# Changes to a nanobody against a PilZ domain protein

The target is a PilZ domain-containing protein from Polyangiaceae.

Target sequence, possibly a single domain: MSEKRRHPRRVVRLAVAFQVGDGPRIDAFSRDLSIGGMFIVTDKPAPFNATVNLYMQLPGVKHEVTVKATVRWMEPDGMGVQFGLMGARETHALTQLLTGAPLSIR

Starting nanobody, numbered sequentially rather than by an antibody scheme: QLQLVESGGGLVQAGGSLRLSCTASGSVYQSGWFRQGPGKEREFVAYINIAVDYRYYADSVKGRFTISRDNAKNTLYLQMNSLKSEDTAVYYCAAPSGPYSPHDEVWGKGTRVTVSS

Co-folded model of the target and the binder:
């Protein structure tokens, strides 16, 4: 069953890390993502409605990008997060990353 | 507007059991339970996603609590067994309101659980 989304998801395997509060940084990969969020493949998810710090390397951005995100969806293989506020540079870099990636049917 | 109403709270002795209910005014595919004990911050308890048949529990309740859902009744349940005094709290259910809101969840008013020794 498809869910209503503001932004279509694209299949992109991006290396990321996430952190709950002062806990450990956990390395993971995205399954898919959009300008508004991503699904993170992990066996160590944060719980529903938790806020995480999400770390990623985006094209055209020299330093690791940090974005706050909230867990909105959980599956056996990981969690879906909604991005908080991002700057114009980060938004542009994410758009470039999504260009040409196949649409996610998931 | 989605509305959630919890029920089933009460006084129970340690070691006992209690089942909480959360009835939704509309269809909900994923939802969770949270709790707030006296003088404490609200904490996650359990989550269910019926679209993918997935359940997830806080470590403090694993093996003792079971989340389930009756889709015909739009009702979420929390079966609480082997209750401890530390489980004393107001229990809240929450569900996403939709993908477009900056505040993407709806909360019930809560139901009080008191575990006595």
């Amino acid at each position: 069953m498809s869910e209503k989304r503001r932004h279509p998801r694209r299949v992109v395997r991006l290396a990321v890390a996430f952190q709950v509060g002062d806990g450990p940084r956990i390395d993971a990969f995205s399954r898919d993502l959009s300008i508004g969020g991503m699904f993170i493949v992990t066996d160590k998810p944060a719980p529903f409605n938790a806020t995480v710090n999400l770390y990623m390397q985006l094209p055209g951005v020299k330093h690791e990008v940090t974005v706050k995100a909230t867990v909105r969806w959980m599956e056996p293989d990981g969690m879906g997060v909604q991005f908080g506020l991002m700057g114009a540079r980060e938004t542009h870099a994410l758009t470039q990353l999504l260009t040409g990636a196949p649409l996610s049917i998931r | 507007q989605l509305q959630l109403v919890e029920s089933g709270g009460g006084l129970v002795q340690a070691g006992g059991s209690l089942r909480l209910s959360c009835t939704a005014s509309g269809s909900v595919y994923q939802s969770g339970w949270f709790r707030q004990g006296p003088g404490k911050e609200r904490e996650f308890v359990a989550y269910i996603n019926i679209a993918v048949d997935y359940r997830y529990y806080a470590d403090s309740v694993k093996g003792r609590f079971t989340i389930s859902r009756d889709n015909a009744k739009n009702t979420l349940y929390l079966q609480m067994n082997s209750l401890k005094s530390e489980d004393t709290a107001v229990y809240y259910c929450a569900a996403p309101s939709g993908p477009y809101s900056p505040h993407d969840e709806v909360w019930g008013k809560g139901t009080r659980v008191t575990v006595s020794s």

Every structure and outcome here is a computed prediction, with nothing measured at the bench.

## 1. Tyr47Arg + Asn49Val

Binder Tyr47 lies against target Phe48 and Met74, and binder Asn49 against target Trp73. Both hydrogen-bond to the Met74 backbone. After Tyr47Arg + Asn49Val, the predicted affinity for the target is far lower.

The candidate cannot be placed reliably. Losing an aromatic ring and an amide probably removes both packing and a hold on the target's strand. The starting sequence remains the working design.

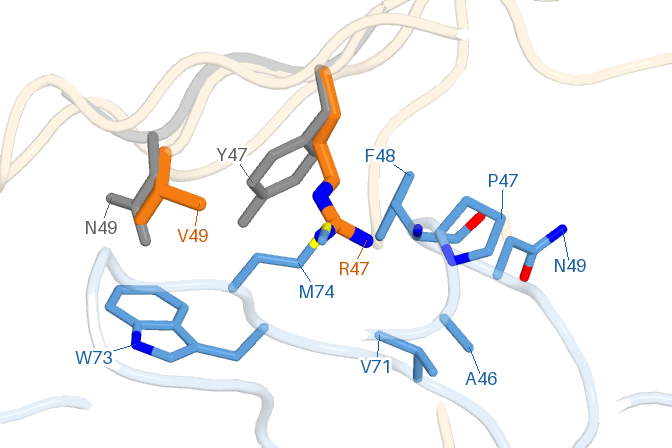
Tyr47Arg + Asn49Val overlaid on the earlier pose, with old side chains gray, new ones orange, and target residues including Phe48, Trp73 and Met74 blue. Each close-up shows one of several predicted models, with close polar atoms joined by dashes; the description keeps to bonds found in a majority of the models.

## 2. Pro99Leu + Asp104Glu

Binder Pro99 rests on target Lys4, while binder Asp104 only grazes target Arg72. Under Pro99Leu + Asp104Glu, the interface is predicted to become neither much stronger nor much weaker.

Leu99 hardly reaches Lys4, Glu104 has no lasting partner, and the backbone of binder His103 gains a hydrogen bond to Arg72. This loop seems able to absorb substitutions. Neither change is kept.

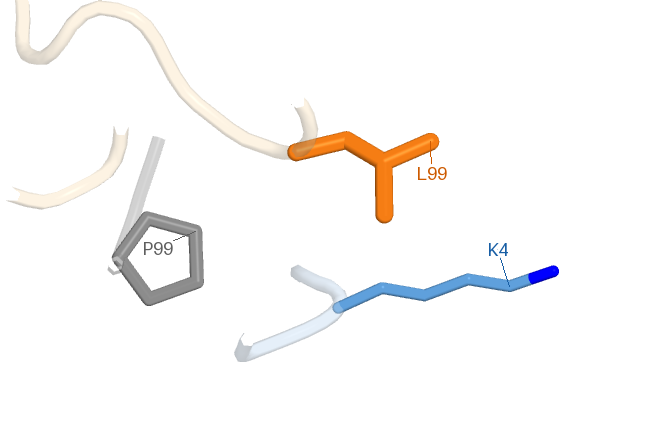
Pro99Leu beside target Lys4, with the old binder overlaid on the new pose.

## 3. Asn49Tyr + Tyr54Lys

Binder Asn49 touches target Trp73 and bonds to the Met74 backbone, and binder Tyr54 covers target Met74, Glu75 and Pro76. Against the target, this candidate is predicted to perform far worse than the working design.

No dependable binding arrangement emerges. Tyrosine may be too large for the asparagine's site, and lysine offers no flat face for packing, so either could be responsible. Both are dropped.

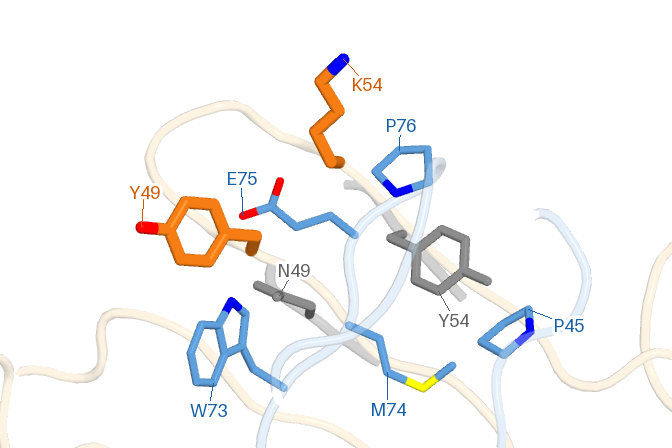
Asn49Tyr + Tyr54Lys with target Trp73, Met74, Glu75 and Pro76.

## 4. Pro102Gln + Glu105Asp

Here Pro102Gln + Glu105Asp is examined. Binder Pro102 brushes target Arg72, with which binder Glu105 forms a salt bridge. Predicted binding is essentially unaffected.

Asp105 keeps the salt bridge despite its shorter reach, and Gln102 settles against target Arg6 and Gln82. The added contacts bring no evident benefit, and the working design stays as it is.

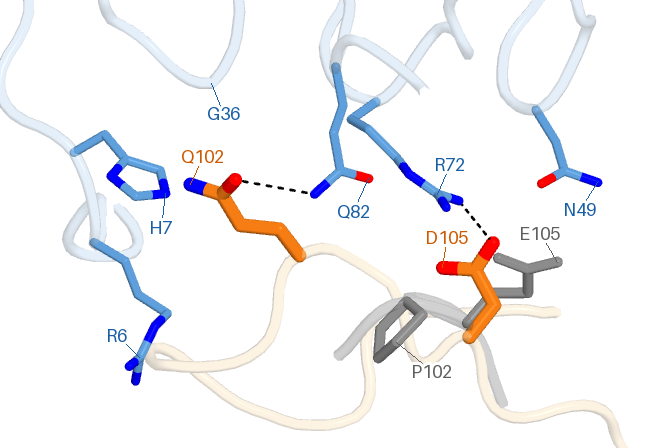
Pro102Gln + Glu105Asp near target Arg6, Arg72 and Gln82, with the old binder overlaid on the new pose.

## 5. Gln30Asn + Tyr100Asp

Binder Gln30 leans on target Trp73 and hydrogen-bonds to the backbone of target Arg72. Binder Tyr100 lies against target Arg6. Due to Gln30Asn + Tyr100Asp, the modelled interaction is greatly reinforced.

Asn30 retains Trp73 but lacks the hydrogen bond, and Asp100 holds no stable contact, so the contacts do not explain the gain. An acid may suit the target's basic Lys4, Arg5 and Arg6 stretch, though neither change can be credited alone. This candidate becomes the working design.

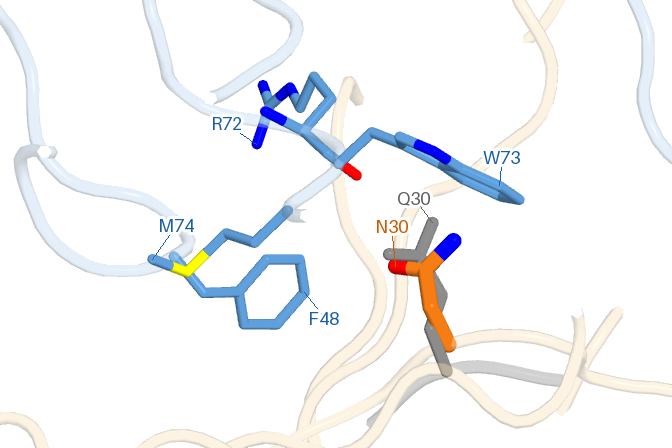
Gln30Asn among target Phe48, Arg72, Trp73 and Met74.

## 6. Ser31Asp + Glu105Ile

Binder Ser31 just reaches target Phe48, and binder Glu105 pairs with the charge of target Arg72. Should Ser31Asp + Glu105Ile be made, recognition of the target is expected to improve.

Asp31 remains marginal, while Ile105 gives up the salt bridge to sit against target Phe48 and Asn49. Binder Tyr29, Pro99 and Asp104 lose contacts with target Met1, Lys4 and Gln82, respectively. Nonpolar cover for Phe48 plausibly outweighs these losses, although Asp31 may contribute. Both changes join the working design.

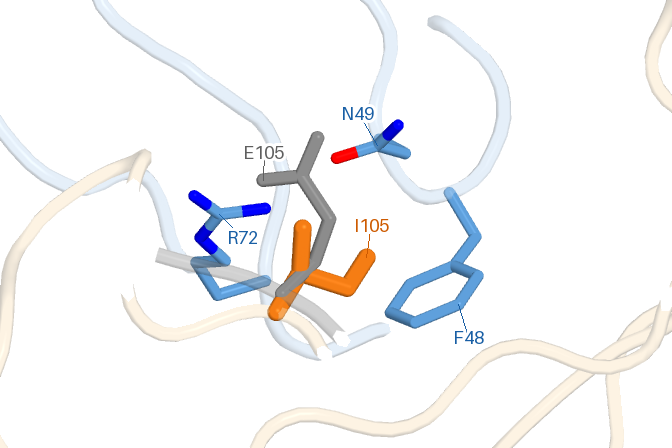
Glu105Ile with target Phe48, Asn49 and Arg72.

## 7. Gly32Lys + Tyr54Val

Binder Gly32 sits at the fringe of target Phe48, and binder Tyr54 spans target Met74 through Pro76. After Gly32Lys + Tyr54Val, the computed affinity is much lower.

The binder's placement becomes uncertain. Lysine may find no room where glycine stood, and valine is probably too short to replace the ring. Neither is carried forward.

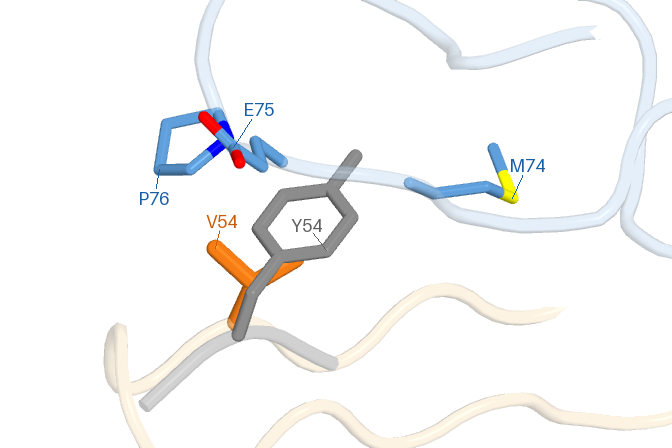
Tyr54Val overlaid on the earlier pose, beside target Met74, Glu75 and Pro76.

## 8. Val52Ile + Tyr56Lys

Binder Val52 touches target Glu75, while binder Tyr56 nestles among target Pro45, Pro47 and Met74. In the prediction, this candidate performs far worse against the target than the working design.

Ile52 keeps its contact, but Lys56 leaves both prolines and only skims Met74. Binder Phe44 and Ala51 lose target Phe48 and Trp73, respectively, though binder Asp104 gains packing and a hydrogen bond with target Gln82. Trading a ring for a charge on a nonpolar patch looks the likelier cause. The pair is discarded.

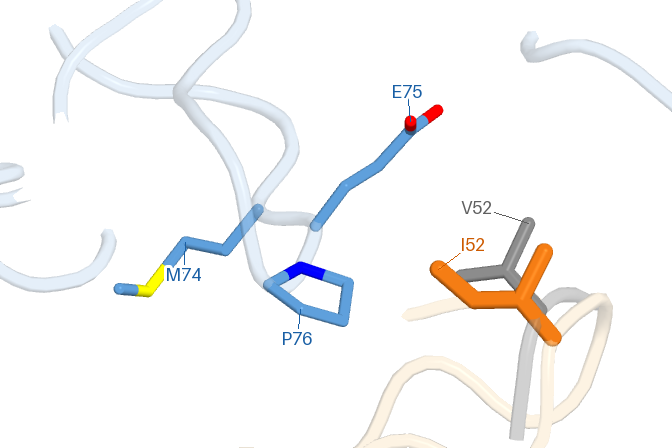
Val52Ile next to target Met74, Glu75 and Pro76.

## 9. Tyr54Trp + Asp100Glu

Binder Tyr54 lies over target Met74, Glu75 and Pro76. In the current working design, binder Asp100 touches target Gln82 and hydrogen-bonds to it through its own backbone. Under Tyr54Trp + Asp100Glu, the interface is predicted to become weaker.

Trp54 covers the same residues, whereas Glu100 leaves Gln82 and merely brushes target Lys4 and Arg6. The larger ring may fit less well, or the lost loop contact may matter. The working design is unchanged.

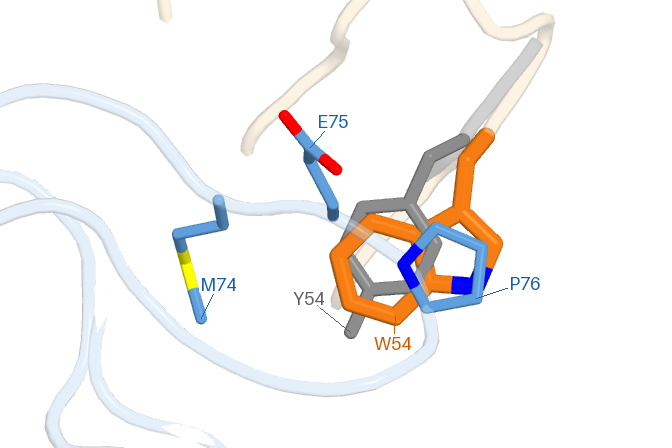
Tyr54Trp with target Met74, Glu75 and Pro76.

## 10. Tyr54Ile + Asp100Gln

Here Tyr54Ile + Asp100Gln is examined, replacing the ring over target Met74 through Pro76 and the acid beside target Gln82. Predicted binding is sharply diminished.

There is no trustworthy complex to inspect. Isoleucine is nonpolar but lacks a broad face, and glutamine removes a negative charge near basic target residues. Either could hurt, and neither is retained.

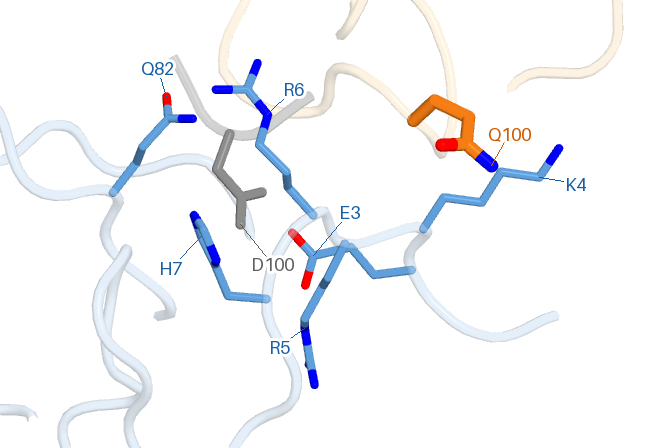
Asp100Gln overlaid on the earlier pose, near target Lys4, Arg5, Arg6 and Gln82.

## 11. Asn30Thr + Tyr54Arg

Binder Asn30 rests against target Trp73, and binder Tyr54 against target Met74, Glu75 and Pro76. Due to Asn30Thr + Tyr54Arg, the modelled interaction is severely undermined.

The candidate finds no convincing position. Arginine could in principle pair with Glu75, but this site may value ring packing above charge. The share due to threonine is unknown. Both are set aside.

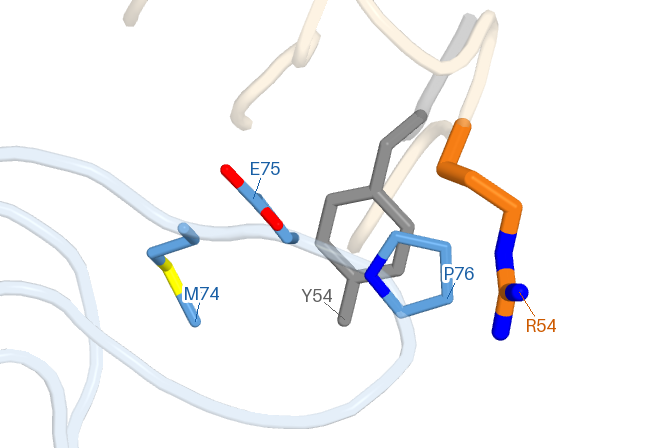
Tyr54Arg overlaid on the earlier pose, with target Met74, Glu75 and Pro76.

## 12. Asn49Tyr + Pro102Gly

Binder Asn49 meets target Trp73 and bonds to the Met74 backbone. The backbone of binder Pro102 hydrogen-bonds to target Arg72. Should Asn49Tyr + Pro102Gly be made, recognition is expected to deteriorate greatly.

Tyr49 touches target Trp73 and Glu75, and Gly102 grazes target Arg6, Arg9 and Gln82, but both hydrogen bonds are gone. Binder Ala51, Val52 and Tyr56 also lose contacts, and new hydrogen bonds from binder Asn30 and Ser101 do not compensate. The bulky ring may push its neighbours off the target, while glycine may loosen the loop. The working design stands.

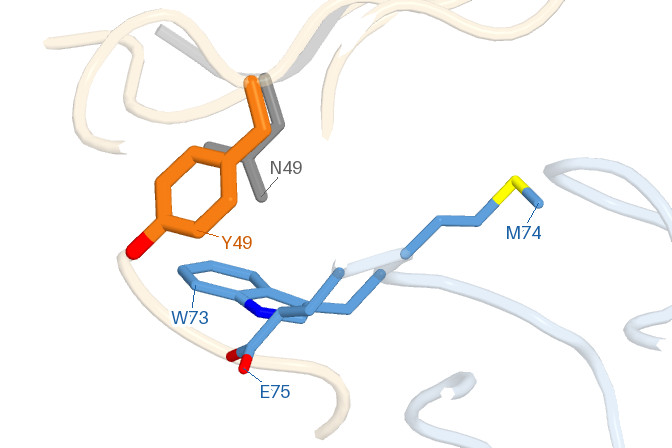
Asn49Tyr beside target Trp73, Met74 and Glu75.

## 13. Pro99Glu + Ser101Met

Binder Pro99 now lies against target Arg6, and the backbone of binder Ser101 bonds to target Gln82. Against the target, this candidate is predicted to perform roughly on par with the working design.

Glu99 moves onto target Arg5, while Met101 makes only glancing contact with Arg6 and Gln82. An acid near the arginines may offset the missing bond, or both contacts may matter little. Neither change is adopted.

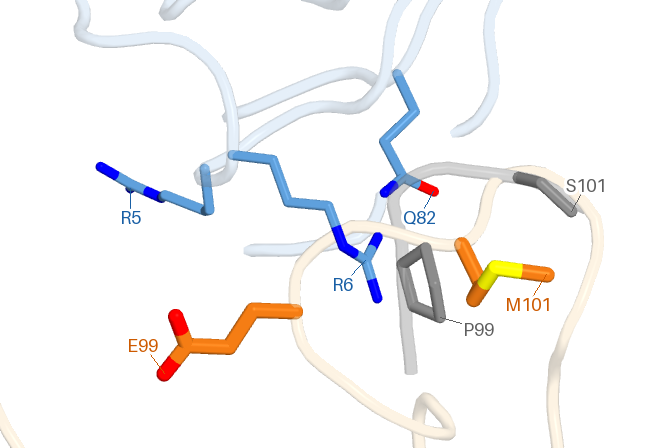
Pro99Glu + Ser101Met near target Arg5, Arg6 and Gln82, with the old binder overlaid on the new pose.

## 14. Asn30Tyr + Tyr54His

Binder Asn30 contacts target Trp73, and binder Tyr54 covers target Met74 through Pro76. Here the pair Asn30Tyr + Tyr54His is examined, and computed binding is greatly diminished by it.

The predicted complex is too uncertain to read. Tyrosine may crowd Trp73, and histidine, although aromatic, may be too small and polar for its patch. Both changes are left behind.

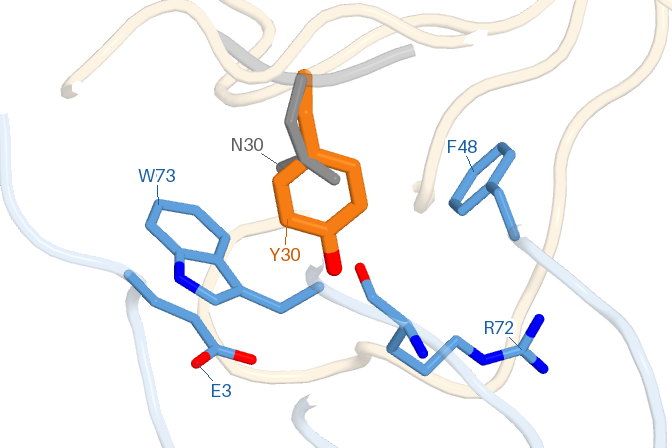
Asn30Tyr overlaid on the earlier pose, near target Phe48, Arg72 and Trp73.

## 15. Ala51Gly + Tyr56Pro

Binder Ala51 touches target Trp73, and binder Tyr56 sits on target Pro45, Pro47 and Met74. Due to Ala51Gly + Tyr56Pro, the predicted interaction is badly undermined.

Gly51 has no persistent contact, and Pro56 keeps only Met74. Binder Asn30 gains a bond to the backbone of target Arg72, and binder Tyr47 reaches Trp73. Lost packing probably dominates, and glycine and proline could also disturb the backbone. The candidate is dropped.

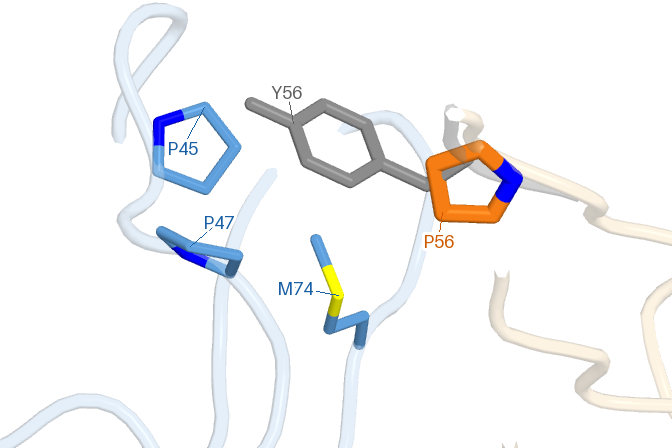
Tyr56Pro with target Pro45, Pro47 and Met74.

## 16. Asn30Ile + Asp100Asn

Binder Asn30 lies beside target Trp73, while binder Asp100 engages target Gln82. Should Asn30Ile + Asp100Asn be made, recognition is predicted to deteriorate steeply.

No reliable placement results. Asparagine nearly matches aspartate in shape, which hints that the charge matters, but branched isoleucine at position 30 could equally be the cause. The working design keeps Asn30 and Asp100.

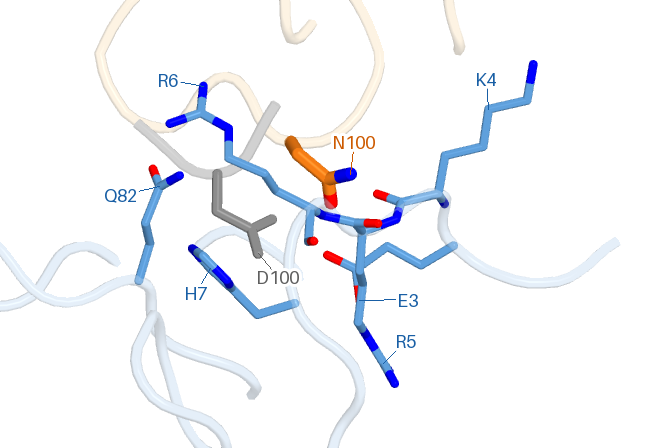
Asp100Asn overlaid on the earlier pose, near target Lys4, Arg5, Arg6 and Gln82.

## 17. Pro96Ile + Asp100Glu

Binder Pro96 rests on target Phe48, and binder Asp100 has its packing and backbone bond with target Gln82. After Pro96Ile + Asp100Glu, the predicted affinity is about the same.

Ile96 reaches target Phe48 and Arg72. Glu100 lies along target Arg5 and Arg6 and bonds to the backbone of target Arg6 and His7. Binder Asn30 and Ser97 gain contacts while binder Phe34, Phe44 and Ala51 lose some, so the effects may cancel. Tolerance of Glu100 here points tentatively to Trp54 as the liability in candidate 9. Neither change is kept.

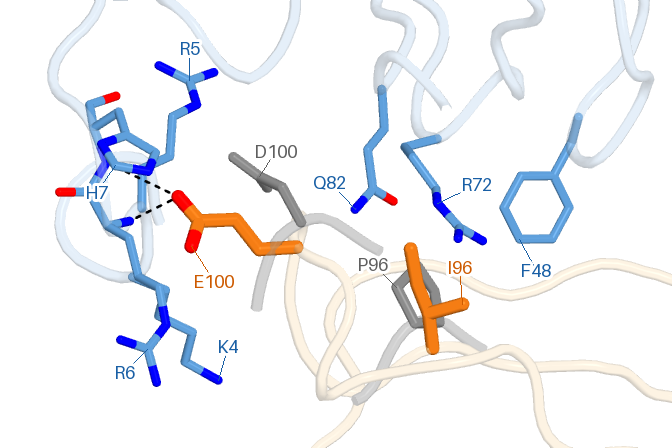
Pro96Ile + Asp100Glu among target Arg5, Arg6, His7, Phe48, Arg72 and Gln82.

## 18. Asp53Gly + Ile105Lys

Binder Asp53 has no regular partner on the target, and binder Ile105 lies against target Phe48 and Asn49. Under Asp53Gly + Ile105Lys, the interface is expected to become far weaker.

The binder has no well-defined position. Lysine would bring positive charge close to target Arg72, a plausible penalty at a site that accepts acids and isoleucine. Glycine could also unsettle the neighbouring binder residues. Both are discarded.

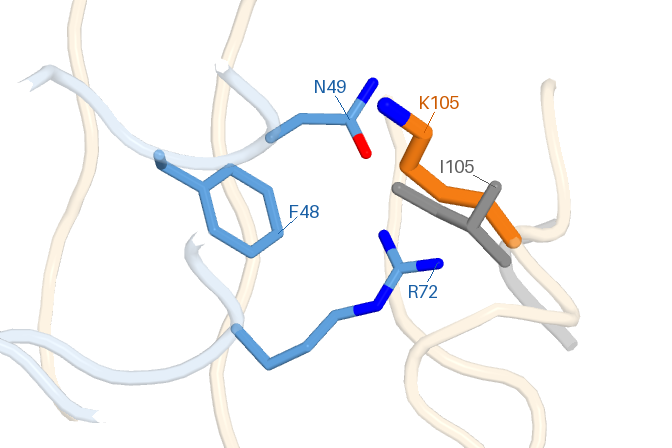
Ile105Lys overlaid on the earlier pose, with target Phe48, Asn49 and Arg72.

## The final design and what the target wants

The best design is candidate 6, carrying Gln30Asn + Ser31Asp + Tyr100Asp + Glu105Ile. Its interface is confidently modelled, and its predicted binding is far better than that of the start.

Final sequence: QLQLVESGGGLVQAGGSLRLSCTASGSVYNDGWFRQGPGKEREFVAYINIAVDYRYYADSVKGRFTISRDNAKNTLYLQMNSLKSEDTAVYYCAAPSGPDSPHDIVWGKGTRVTVSS

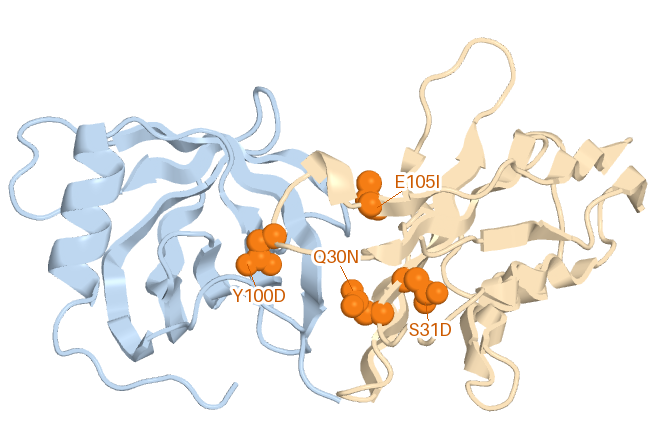
The whole final complex, with the target pale blue, the binder pale orange, and side chains that differ from the start as orange spheres.

The predictions favor aromatic cover of the target surface formed by Pro45, Pro47, Phe48 and Met74 through Pro76. Binder Tyr47, Tyr54 and Tyr56 supply much of it, while binder Phe34, Phe44, Pro96 and Ile105 surround target Phe48. Beside target Trp73 they favor compact residues, namely binder Asn30, Asn49 and Ala51, with binder Tyr47 and Asn49 hydrogen-bonding to the target's Met74 backbone.

The binder loop from 96 to 104 appears more tolerant, perhaps because its hydrogen bonds to target Arg72 and Gln82 use its backbone. The predictions lean toward an acid at binder position 100, near the target's basic N-terminal stretch, and a nonpolar side chain at 105, even at the cost of a salt bridge.

They disfavor replacing binder Tyr54 or Tyr56, placing bulky or branched residues at 30 or 49, and introducing lysine or arginine on this face. Because every candidate carries two changes, each preference for a single position remains an inference.